User: Which surface does this minibinder cover on its target, a LuxR family two-component transcriptional regulator from Bacillales?

Target: MTNIKILVCDDHEILRKGIVELLNLQEGMEVIGEAVNGLEAVTHTEKLEPDVVLMDIQMPDYNGLEAVKKIREQNQEVKIIMLTVSDEEKDLYTSIKNGANGYLLKNMNLNDLFAHIHGVLKGEASFSPGLANKLLYEFKSMAERLQSQKGSQYNLSDREMDVLELVVKGYSNEEIGDLLFISQHTVKKHLGNILQKLHVKNRYQAANFAVKEGLIDDQE

Starting binder: MTEEEKIKKRHYYVRQAAIALNYIDLMMEEYKGQFSEKTKRMLEDKKDQLLDLYDNSGKYTADEFLDRALKLLEEVFEIAMKQKEANKQ

Model: It covers the target helix running from Glu13 to Leu25, the nearby Leu110 and Asn111, and another patch around Gly170, Glu175 and Tyr204. The binder's first helix spans these regions, its second lies against target Tyr204, and its third follows the target from Ile14 to Leu25. All structures and binding effects here are computed predictions, not measurements.

User: What does glutamate 30 to tyrosine do in the binder's first helix?

Model: The variant ranks far higher and becomes the running best. Glutamate has no stable partner, whereas tyrosine rests against target Leu110, Asn111 and Phe114. A broad ring probably covers this largely hydrophobic patch better than a charged group can.

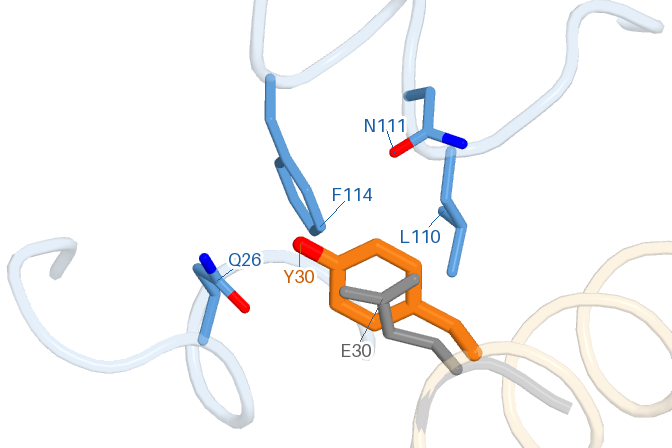
Glutamate 30 to tyrosine, with the old side chain gray, the new one orange, and target residues including Leu110 and Phe114 blue. Each close-up shows one of several predicted models, with close polar atoms joined by dashes; the text goes by what most predictions agree on, which may be fewer bonds.

User: And lysine 84 to leucine, in the third helix?

Model: It ranks far lower, so lysine stays. Both side chains touch target Leu25, but only lysine can hydrogen bond to its backbone. Losing that bond may explain the drop.

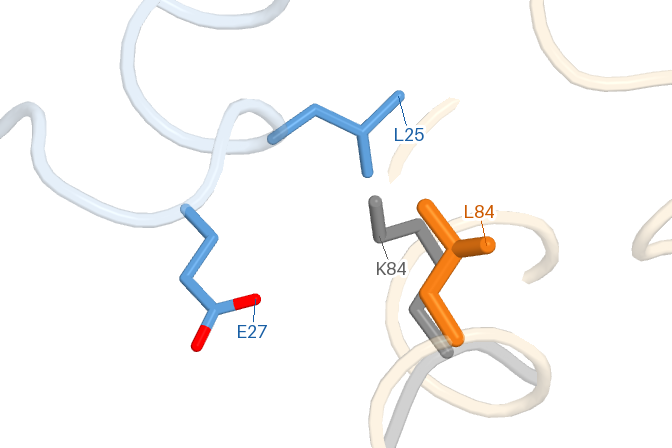
Lysine 84 to leucine beside target Leu25 and Glu27.

User: How does tyrosine 13 to glycine fare?

Model: Far lower than the running best. This first-helix tyrosine lies against target Ile14, and the variant has no reliably predicted placement. Glycine removes the ring and tends to destabilize helices, and either effect could contribute.

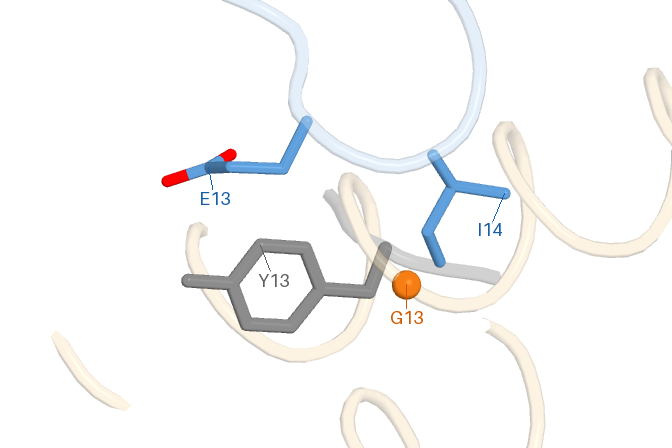
Tyrosine 13 to glycine near target Glu13 and Ile14, with the variant laid onto the earlier design's pose.

User: What about leucine 73 to tyrosine?

Model: This mutation ranks far lower. Either residue reaches target Lys17 and Gly18 from the third helix, but binder Phe65 loses contact with target Ile14. The larger ring may disturb the close fit between the helices.

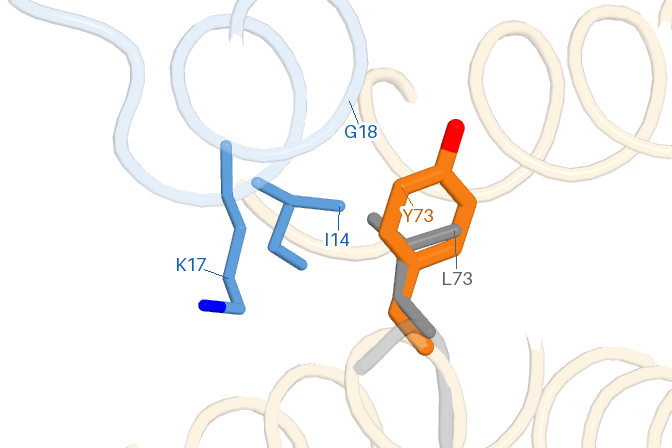
Leucine 73 to tyrosine with target Ile14, Lys17 and Gly18.

User: Suppose histidine 11 to valine comes with methionine 27 to phenylalanine?

Model: Together they rank far lower. In the running best's first helix, His11 touches target Gly170 and Tyr171 and hydrogen bonds to Glu175, while binder Met27 meets target Leu22 and Leu25. The variant's position on the target is uncertain, and neither mutation can be blamed alone.

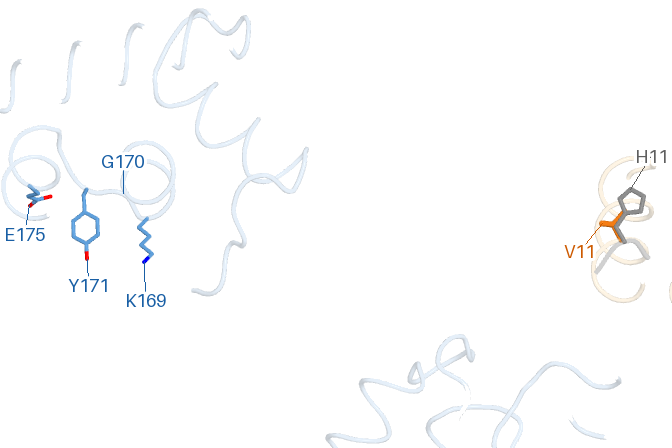
Histidine 11 to valine near target Gly170, Tyr171 and Glu175.

User: And leucine 66 to valine with glutamate 74 to tryptophan?

Model: This third-helix pair also ranks far lower. Beforehand, Leu66 contacts target Ile14 and Glu74 contacts target Lys17; afterward, no dependable arrangement emerges. Valine's weaker helix preference or tryptophan's bulk could be responsible.

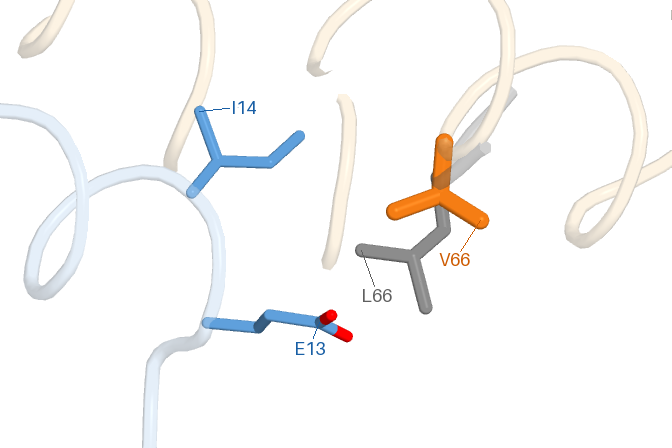
Leucine 66 to valine beside target Glu13 and Ile14.

User: What happens with leucine 21 to isoleucine plus tyrosine 30 to valine?

Model: The variant ranks far lower. Binder position 21 still meets target Tyr204, but Val30 only grazes target Asn111, giving up Leu110 and Phe114. New contacts from binder Arg15 to target Glu220 and binder Tyr23 to target Leu110 do not compensate. Losing the ring is the likelier cause, though it is not isolated here.

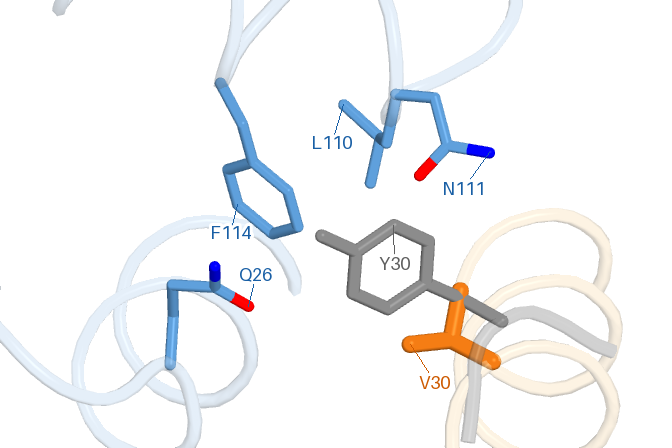
Tyrosine 30 to valine facing target Leu110, Asn111 and Phe114.

User: How about methionine 27 to leucine alone?

Model: It ranks far lower. Methionine fits against target Leu22 and Leu25, while the leucine variant cannot be placed with confidence. Since both are hydrophobic, the site may need methionine's flexible, unbranched shape, which would also fit the earlier pair containing phenylalanine.

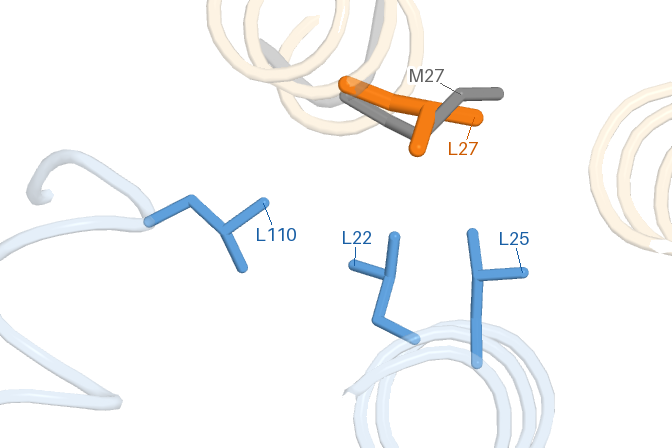
Methionine 27 to leucine among target Leu22, Leu25 and Leu110.

User: What of leucine 66 to lysine with methionine 81 to arginine?

Model: This variant ranks higher, and both mutations join Tyr30 in the running best. Lys66 trades contact with target Ile14 for a salt bridge to Glu13. Arg81 keeps methionine's contact with target Leu25 and adds a salt bridge to Glu21. Binder Tyr13 also gains a hydrogen bond to target Glu13. Matching the target helix's negative charges plausibly helps, although each mutation's share is unknown.

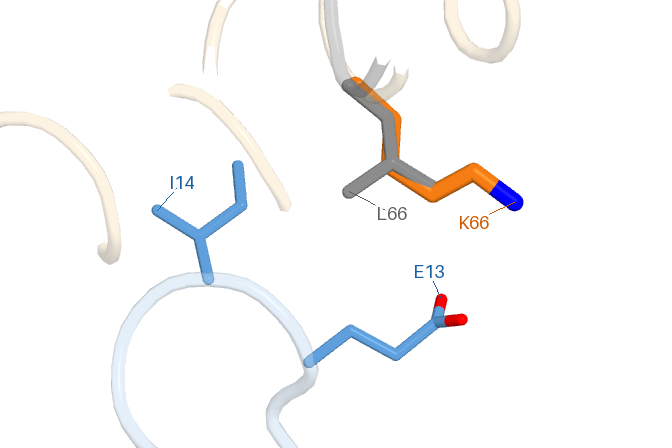
Leucine 66 to lysine beside target Glu13 and Ile14.

User: And leucine 26 to serine, in the first helix?

Model: Serine ranks higher and is carried forward. Leucine leans on target Asn109 and Leu110; serine still touches Asn109 and hydrogen bonds to the Leu110 backbone. A small hydroxyl seems well suited to this accessible backbone at the start of a target helix.

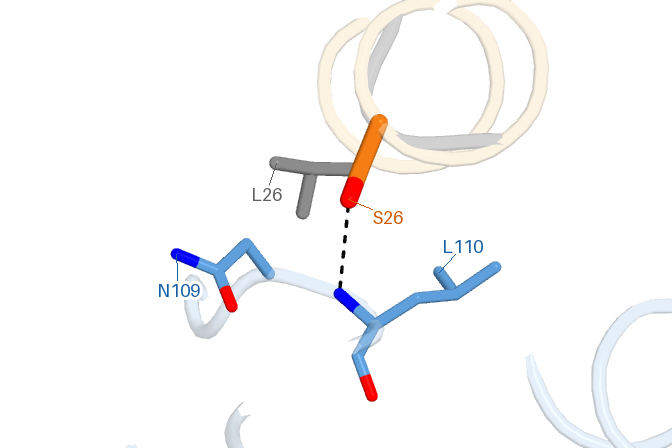
Leucine 26 to serine near target Asn109 and Leu110, with the old binder laid onto the new pose.

User: What if alanine 69 to glycine accompanies leucine 73 to tyrosine?

Model: The pair ranks far lower. Gly69 loses alanine's contact with target Ile14. Position 73 shifts from target Ile14 and Lys17 to Gly18 and Glu21, hydrogen bonding to the Gly18 backbone. Binder Phe65 also leaves target Ile14, and binder Tyr13 loses its bond to target Glu13. Looser packing around Ile14 may outweigh the new bond, consistent with Tyr73 alone.

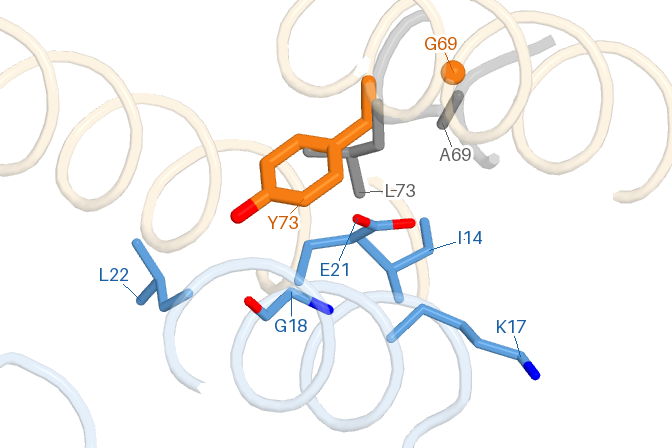
Leucine 73 to tyrosine and alanine 69 to glycine along target Ile14, Lys17, Gly18 and Glu21.

User: How do arginine 10 to tyrosine and phenylalanine 77 to tryptophan do together?

Model: They rank lower. In the first helix, Tyr10 forfeits arginine's salt bridge to target Glu175. In the third, Trp77 retains target Glu21 and Leu22 but exchanges Leu25 for Gly18. Binder Leu70 gains contact with target Glu13, while binder Tyr13 and Gln16 lose hydrogen bonds to it, and binder Phe65 leaves target Ile14. The lost charge, the added bulk or both could matter.

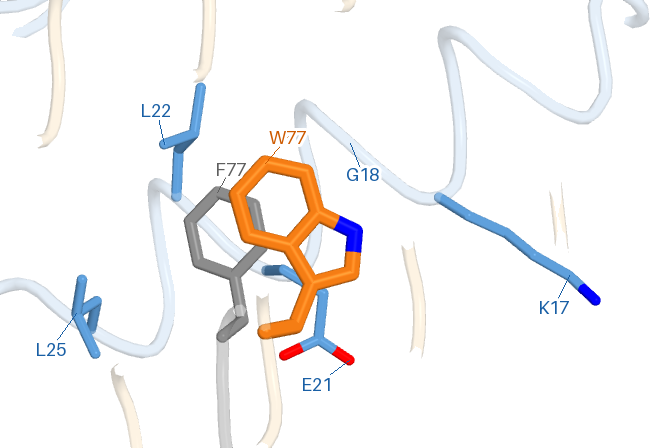
Phenylalanine 77 to tryptophan near target Gly18, Glu21, Leu22 and Leu25.

User: And tyrosine 30 to phenylalanine?

Model: It ranks about the same, so Tyr30 stays. Phenylalanine covers the same target Leu110, Asn111 and Phe114, suggesting that the ring matters more than the hydroxyl. Elsewhere, binder Asn22 gains a hydrogen bond to target Asn107, and binder Phe65 parts from target Ile14.

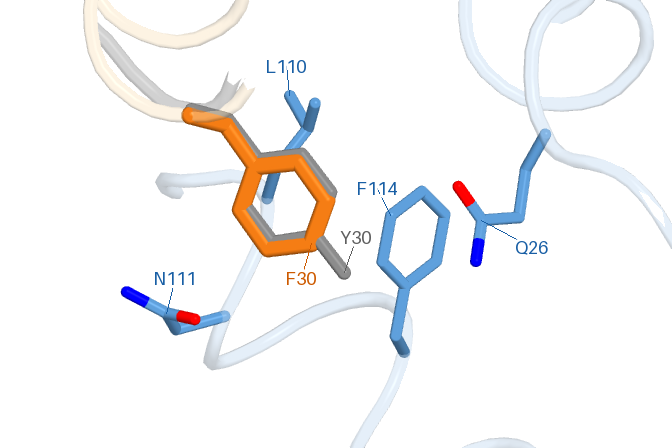
Tyrosine 30 to phenylalanine facing target Leu110, Asn111 and Phe114.

User: What about tyrosine 23 to tryptophan with leucine 51 to valine?

Model: The ranking is essentially unchanged, and neither is kept. Like tyrosine, Trp23 sits against target Leu15, Gly18, Ile19 and Leu22 and hydrogen bonds to the Lys106 backbone. Val51, in the second helix, preserves contact with target Tyr204. Extra packing against target Lys106, Leu110 and Gly18 across the interface brings no evident benefit.

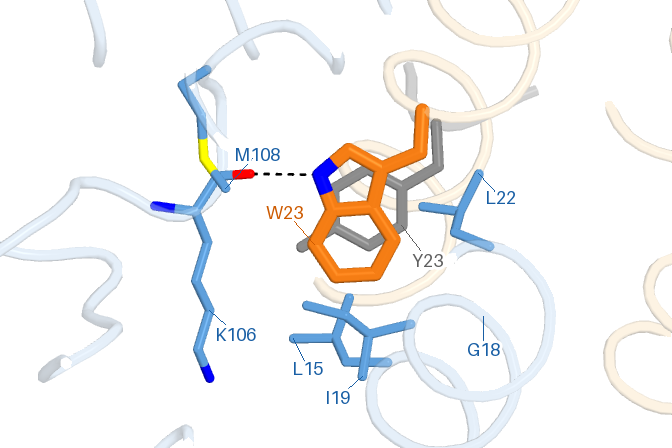
Tyrosine 23 to tryptophan among target Leu15, Gly18, Ile19, Leu22 and Lys106.

User: How does valine 14 to alanine compare?

Model: It comes out roughly level, and valine remains. This first-helix position loses its contact with target Gly170, while binder Asn22 gains a hydrogen bond to target Asn107. The valine contact may contribute little, or the changes may offset each other.

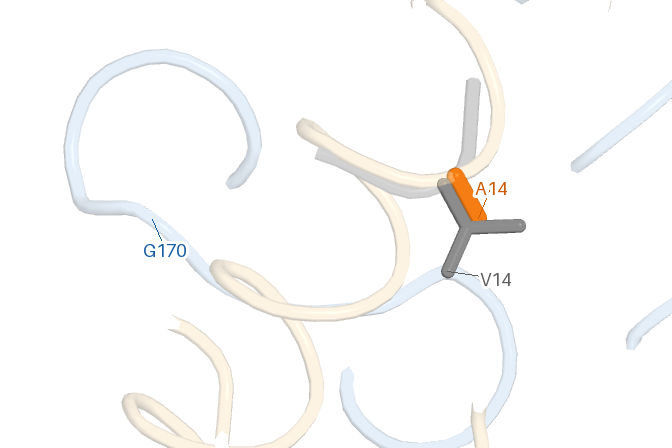
Valine 14 to alanine beside target Gly170.

User: And glycine 58 to serine, in the second helix?

Model: The variant ranks about the same and is not adopted. Glycine only brushes target Ser172, and serine adds similarly faint contacts with target Glu174 and Glu175. The position appears peripheral.

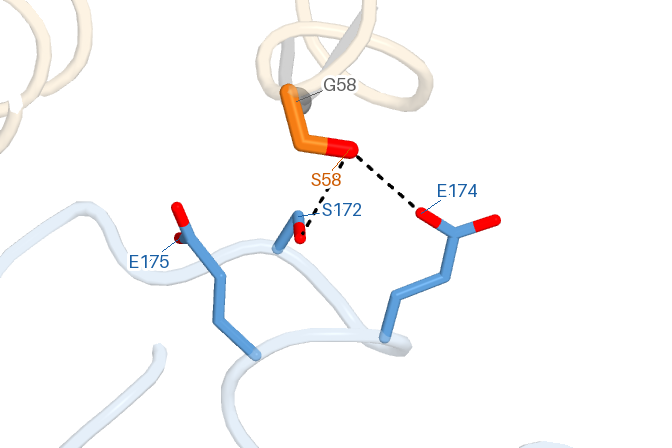
Glycine 58 to serine near target Ser172, Glu174 and Glu175.

User: What does histidine 11 to alanine do?

Model: The ranking hardly moves, so histidine stays. Alanine gives up contact with target Gly170 and Tyr171 and the hydrogen bond to Glu175. Binder Phe65 loses target Ile14, while binder Asn22 bonds to target Asn107. The contacts do not explain why these losses cost so little. The result suggests that the earlier Val11 and Phe27 pair suffers from something beyond losing histidine.

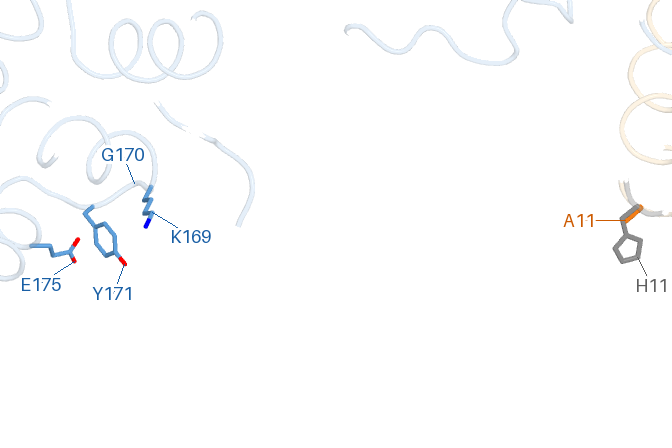
Histidine 11 to alanine near target Gly170, Tyr171 and Glu175.

User: Which design is best overall?

Model: It combines glutamate 30 to tyrosine, leucine 66 to lysine, methionine 81 to arginine and leucine 26 to serine. It ranks far higher than the start, and its interface is confidently predicted.

Final binder: MTEEEKIKKRHYYVRQAAIALNYIDSMMEYYKGQFSEKTKRMLEDKKDQLLDLYDNSGKYTADEFKDRALKLLEEVFEIARKQKEANKQ

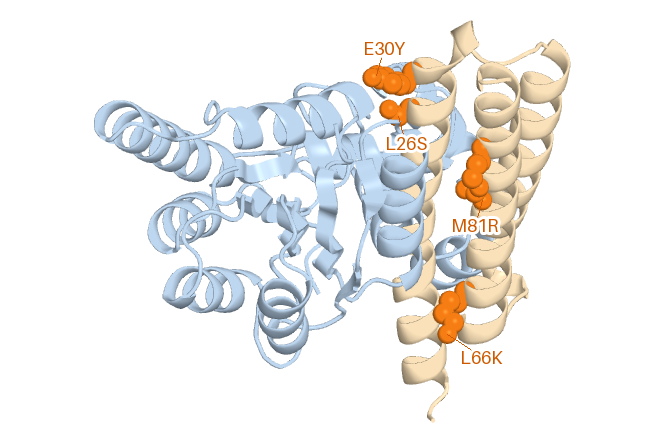
The whole final complex, with the target pale blue, the binder pale orange and side chains that differ from the start as orange spheres.

User: What does this target want from a binder?

Model: The predictions favor an aromatic ring at binder position 30 over target Leu110 and Phe114, and a small hydrogen-bonding side chain at 26 beside the target backbone. Along the target helix from Ile14 to Leu25, they favor closely fitted packing from binder Tyr13, Met27 and Leu73. Around that core, they prefer positive charges at binder 66 and 81, taken together, facing target Glu13 and Glu21, and lysine over leucine at 84.

Binder positions 11, 14 and 58 tolerate the small residues tried singly, and tryptophan at 23 with valine at 51 is also tolerated. The predictions argue against removing the ring at 13 or 30, branching the side chain at 27, or placing tyrosine at 73, and against replacing Arg10 and Phe77 together with tyrosine and tryptophan.